Reshaping a nanobody against BamE

The target was the outer membrane protein assembly factor BamE from Enterococcus casseliflavus, or possibly one domain of it. The site centred on an exposed strand, which offered both backbone hydrogen bonds and hydrophobic side chains, and took in the loops around it.

The target sequence: MPRRWNRTVTKDLLHQLQEGMSCDQVLEIMGGLPSWRLAILGVESNAWINQEGEAIIVTLSNRTVTGVTWHDQFSETEVK

The starting binder, a nanobody of 124 residues: QVQLQESGGGLVQAGGSLRLSCTVSGRTSSVPFMGWFRQAAGKGREFVAAMFLPLGETYHTDSVKGRFTISKDSAKNTMYLQMNSLKPEDTAVYYCAHQRGPYGDVDDLDNFNWGQGTQVTVSS

In silico complex, binder last:
């Protein structure tokens, strides 16, 4: 199968993600690297964000998915 | 660059409470992560607590879990660390931190922008 890059973040992709998946399985479903990642205390939080501000957040522990969350108001603003 | 200003430190007896504030100005990174680190005299700077600002999800190191609470007031561009049941071991300079780029690790101090720090001293 051809590789997919920059897939649009959707609820259909969210529903393909399950706890227990490996990091490689998540990357294959999402079609590429996350927009944002932070490693905290042995946990990785990863976000794929589309242009509409919708996001899928995948949390991994020990390289295995432990949580998947949808967010529909992700935005960044300059803070003064 | 993001500018961070901490306040609220001081001297408190063991068992007491303090609330630290971090006021944020300037440009943020593409992914807004903010948190608190601390540095005891003669030791390295270590992670305390963090918030992923868009979702409000919080993270705490084990030694402060249940005692410290991170929160925000978006209208004031201010993040807080409520510290309860303080112990002498919590004595440190506390730093507000902002993740600089889209990929980071709390164990890599170069991944963050820092405030000047505020001293917290807990006496027995």

All the structures and binding outcomes here were computed, and none was tested by experiment. Residues are numbered sequentially along each chain, not by an antibody scheme.

At the start, the binder's CDR3 lay along the target strand, S35 to I40, with binder P102, G104 and V106 pairing backbone to backbone with target R37 and A39. Binder F33, F47 and Y59 covered target L38, I40 and L41, while P54 and L55 in CDR2 reached target F74, I57 and H71. Each step altered the best design so far, which I will call the parent sequence.

We began in CDR3 with Y103I/G104E, which was predicted to underperform the parent sequence. Binder Y103 had rested against target P34 and R37 and hydrogen bonded to the P34 backbone, while G104 paired with the strand. The variant could not be placed reliably on the target. Losing the ring may have mattered, as may putting an acid beside the hydrophobic target L38, but the two could not be separated.

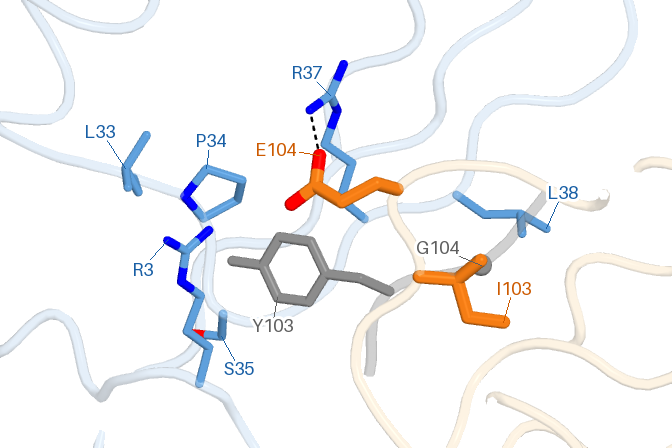
Y103I/G104E near target P34, R37 and L38, with old side chains gray, new ones orange and target residues blue. These views use one predicted model apiece and draw its polar contacts as dashes; a bond that most other predictions lack is treated as absent in the text.

Swapped into the parent sequence, the neighbouring P102L change did not alter predicted binding appreciably. The pose shifted and the leucine touched target R3, while the backbone hydrogen bond to target R37 survived. That bond evidently did not need proline, and we kept the parent.

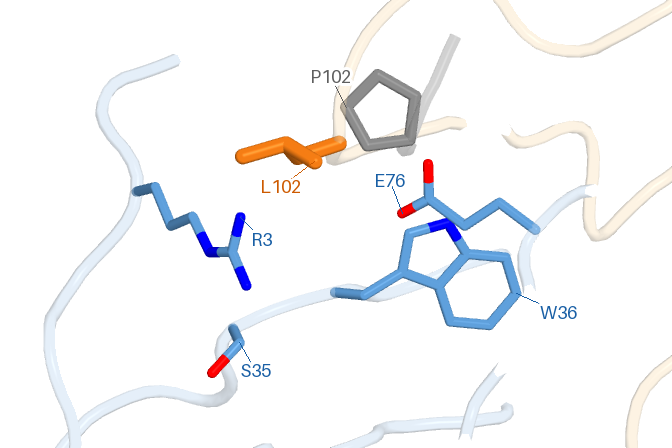
P102L with target R3, S35 and W36.

Relative to the parent sequence, G26K/R27F in CDR1 was expected to bind about the same. Binder G26 had grazed target E78 and K80, and R27 had leaned on E78. Neither replacement kept a lasting contact, which suggests that this edge of the interface contributed little.

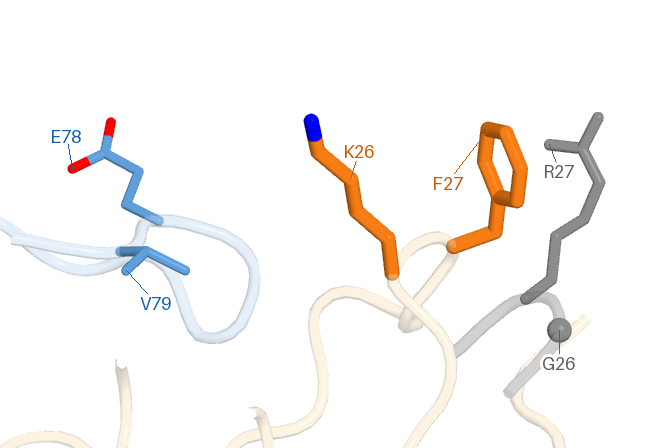
G26K/R27F beside target E78 and V79.

Next came P32K, also in CDR1, and its predicted effect was strongly favorable. The proline had made no lasting contact. In a shifted pose, the lysine lay against target W36 and F74 and hydrogen bonded to the F74 backbone. Binder F33 also gained target I40, and L55 gained T69. Lysine plausibly suited this spot because its hydrocarbon stem can lie on aromatic rings while its tip seeks an oxygen. This single change was carried forward.

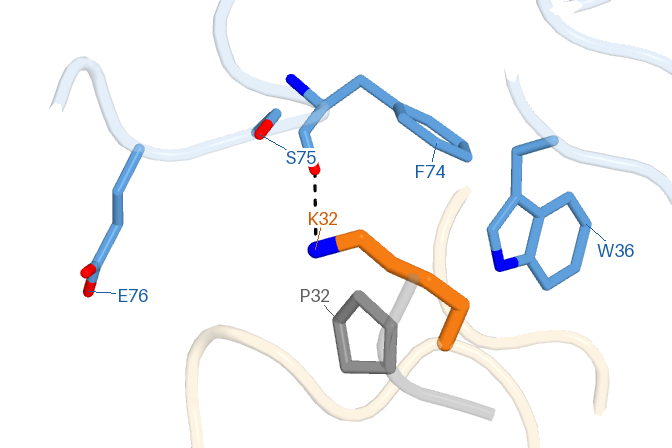
P32K among target W36, F74 and E76.

The CDR3 pair Y103F/D105K roughly matched the new parent sequence in the prediction. Without its hydroxyl, binder residue 103 lost the hydrogen bond to target P34, but the ring still sat against target S35, W36 and R37. Binder K105 only brushed target A39, where the aspartate had rested. The hydroxyl therefore seemed dispensable, at least in this combination, and the parent stayed.

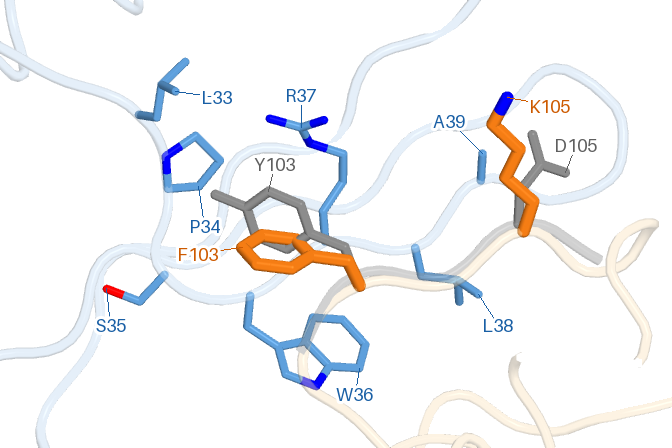
Y103F/D105K along the target stretch from L33 to A39.

Introducing P54V/P102R, in CDR2 and CDR3, impaired predicted binding. Binder V54 kept the contact with target F74 and added H71. Binder R102 held on to target W36 and the R37 backbone, but brought its positive charge close to target R4. Since leucine had been tolerated at 102, repulsion was a reasonable suspect, though the valine could not be cleared.

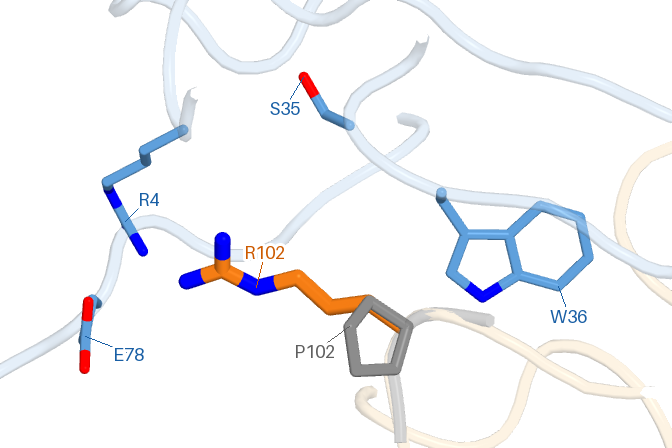
P102R with target R4, S35 and W36.

Compared with the parent sequence, K32P/Q99E was expected to bind far worse, and it yielded no dependable pose. Restoring proline removed the lysine that had engaged target W36 and F74, undoing the earlier gain. In CDR3, binder Q99 had touched target W36 and L38 and hydrogen bonded to the R37 backbone. Glutamate lacks the amide's hydrogen bond donor, which may have added to the loss.

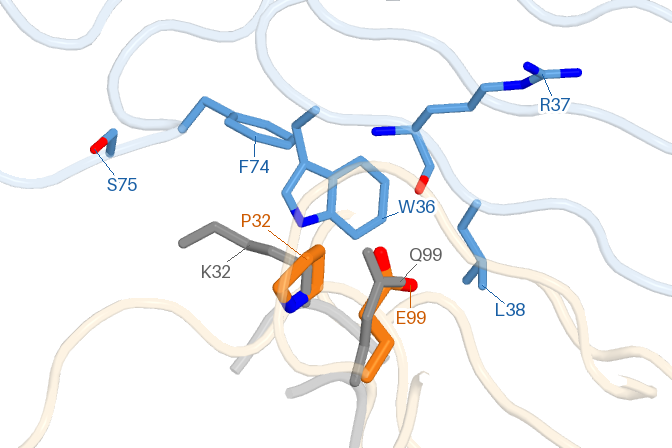
K32P/Q99E, laid onto the parent's pose, near target W36, R37, L38 and F74.

For Y59S/V106I, the computed effect was unfavorable. In CDR2, binder Y59 had covered target I40 and V43, whereas the small serine hardly reached I40. In CDR3, I106 retained the backbone bond to target A39 and extended its contact from I40 to L41. The missing ring was thus the likelier cause.

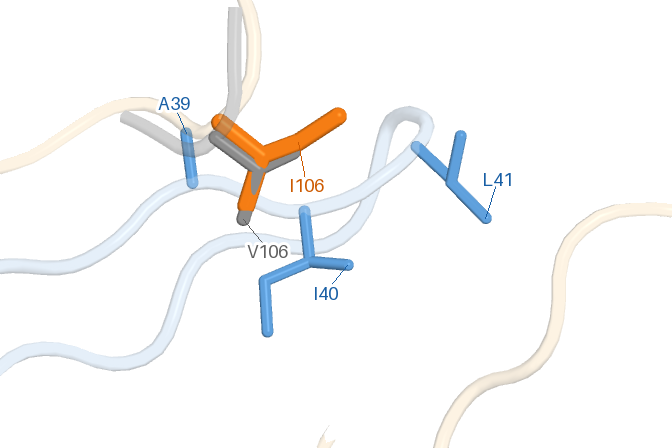
V106I beside target A39, I40 and L41.

The L55H/D105W pair was predicted to underperform the parent sequence by a wide margin. Binder L55 had sat against target I57 and T69, and D105 against target A39. With rings at both positions, no convincing complex emerged. Histidine may have fitted the leucine's niche poorly, or tryptophan may have crowded the strand, but there was no pose to tell us.

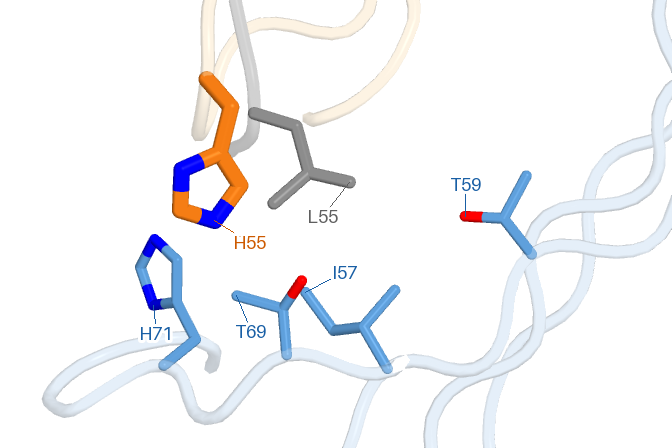
L55H, laid onto the parent's pose, near target I57, T69 and H71.

On its own, the CDR3 change F112H weakened predicted binding. Neither residue made sustained contact with the target. Elsewhere, binder Q99 lost target W36 while binder F52 gained F74. The direct contacts did not explain the result, although the phenylalanine may have helped support the loop.

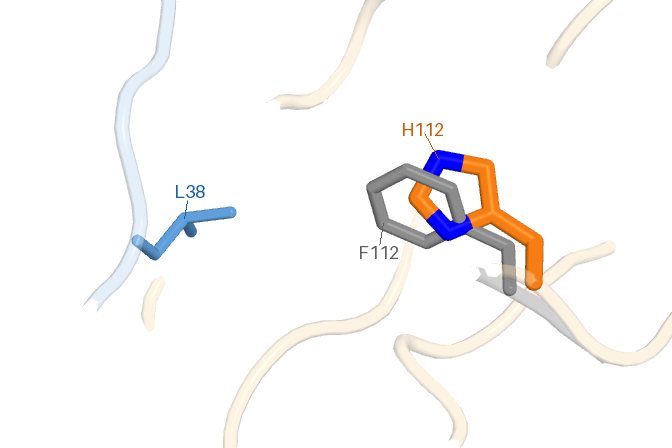
F112H with target L38.

Set against the parent sequence, Y59I/G104A was expected to bind far worse. Binder I59 still touched target I40 but lost V43, and A104 kept the backbone bonds to target R37 and A39. Such modest differences did not account for so large a drop. Still, this was another setback involving the loss of Y59, consistent with a role for its ring.

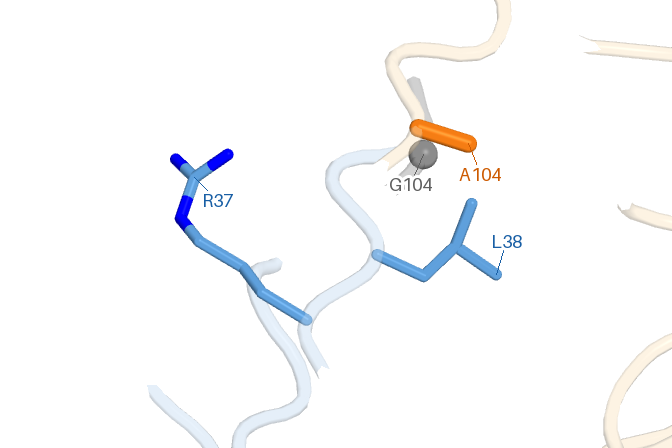
G104A beside target R37 and L38.

The charge reversal E57R, in CDR2, was about neutral for predicted binding. The glutamate had skimmed target S45, and the arginine instead hydrogen bonded to target T59. An exposed hydrogen bond may gain little over one made with water, and the change was not kept at this step.

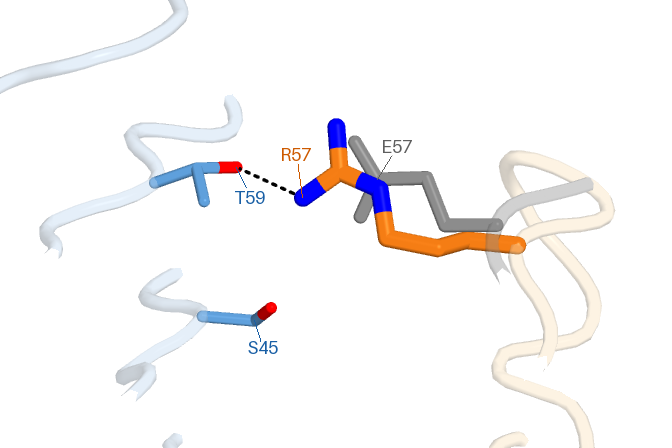
E57R near target S45 and T59.

The pair L55R/G104I was predicted to outperform the parent sequence, and the pose shifted. Binder residue 55 left target I57 and T69 for the target's C-terminal end, where the arginine lay on T77 and hydrogen bonded to the backbones of E76 and V79. Arginine's long reach and multiple donors suit exposed backbone carbonyls. Binder I104 kept the strand pairing and added contact with target L38, so glycine was not required there.

Other contacts were rearranged too. Binder K32 gave up target W36 and F74 for a salt bridge with E76, binder P54 settled against that same glutamate, and binder F52 gained target L38. Neither change could be credited alone, and both were carried forward.

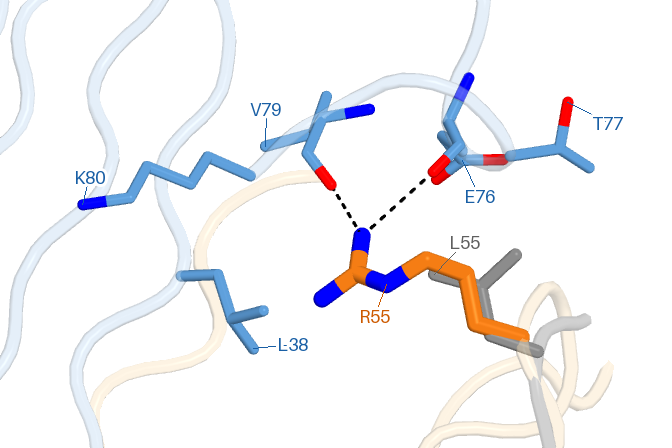
L55R, with the old binder laid onto the new pose, near target E76, T77, V79 and K80.

Placed in this new parent sequence, F52L/R55S in CDR2 reduced predicted binding. Binder L52 kept target L38 but lost W36, and S55 no longer held the target's tail. The salt bridge from binder K32 to target E76 also vanished, as did the contacts of binder P54 with E76 and F33 with L38. The larger side chains seemed to have held that network together, though their shares were unresolved.

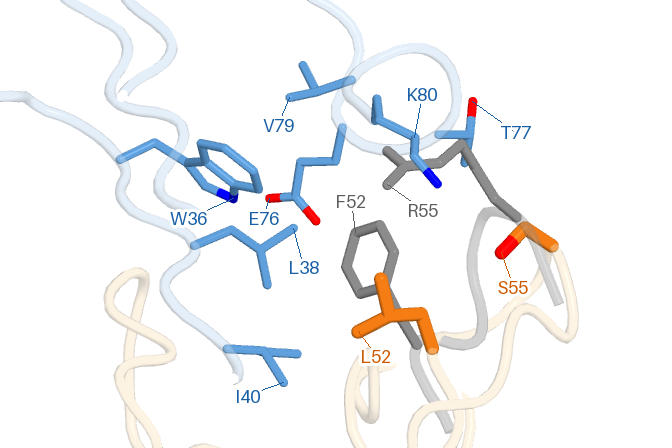
F52L/R55S near target W36, L38, E76, T77 and V79.

Relative to the parent sequence, E57R/D108N was expected to bind better. Binder E57 had no lasting partner in this pose, but the arginine now hydrogen bonded to the backbone of target K80. Binder R55 moved its hydrogen bond from the backbone of target E76 to that of T77. In CDR3, residue 108 stayed clear of the target both before and after. The earlier shift had probably given R57 a more useful partner, although an indirect effect of D108N remained possible. We carried both forward.

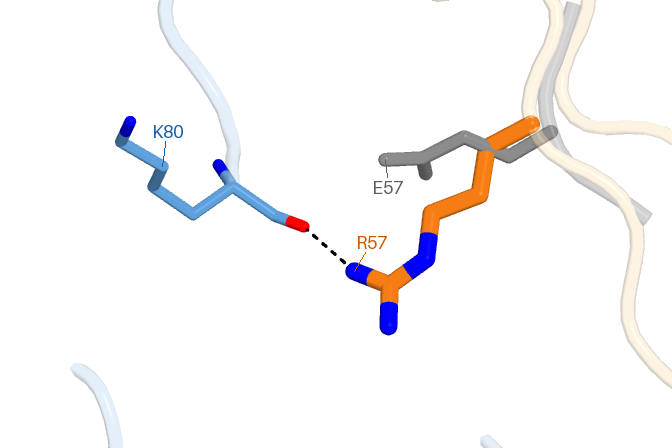
E57R beside target K80.

With R57F/P102Q, the computed effect was strongly unfavorable, and the binder found no reliable placement. A phenylalanine side chain could not replace the hydrogen bond from binder R57 to target K80. Glutamine put a polar group where binder P102 had rested on target W36. Either could have contributed, and the parent sequence stood.

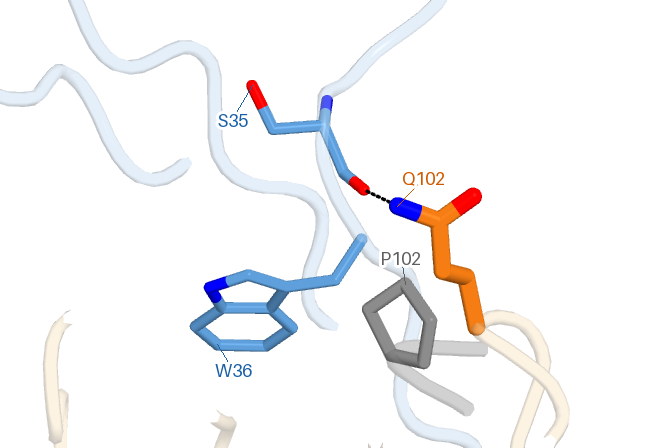
P102Q near target S35 and W36.

The best design overall thus carried P32K/L55R/E57R/G104I/D108N. It was predicted to bind far better than the starting nanobody, with a confidently modelled interface.

Its sequence: QVQLQESGGGLVQAGGSLRLSCTVSGRTSSVKFMGWFRQAAGKGREFVAAMFLPRGRTYHTDSVKGRFTISKDSAKNTMYLQMNSLKPEDTAVYYCAHQRGPYIDVDNLDNFNWGQGTQVTVSS

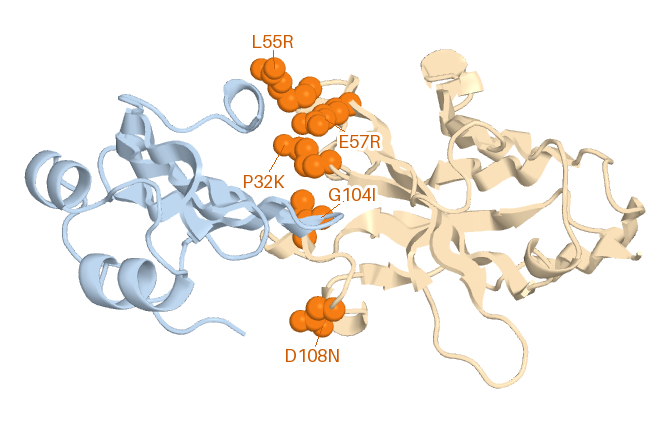
The whole final complex, with the target pale blue, the binder pale orange and side chains that differ from the start as orange spheres.

So what did this target want? The predictions favored a CDR3 whose backbone, at binder positions 102, 104 and 106, paired with target R37 and A39. Around it they favored hydrophobic cover for target W36, L38, I40 and L41, supplied by aromatic rings at binder 33, 47, 52, 59 and 103, together with P102, I104 and V106. Binder D105 ended in a salt bridge with target R37, although its value in that pose was untested.

At the target's C-terminal end, the predictions favored long, basic side chains: binder K32 for the charge on target E76, and R55 and R57 for the backbone of target T77, V79 and K80. Lysine at 32 was the only gain traced to a single change.

They argued against proline at binder 32 and histidine at 112. More tentatively, because these changes came in pairs, they disfavored losing the ring at 52, 59 or 103, replacing the arginines with a short or nonpolar side chain, and introducing an acid at 99 or 104, tryptophan at 105, or a positive charge at 102 near target R4.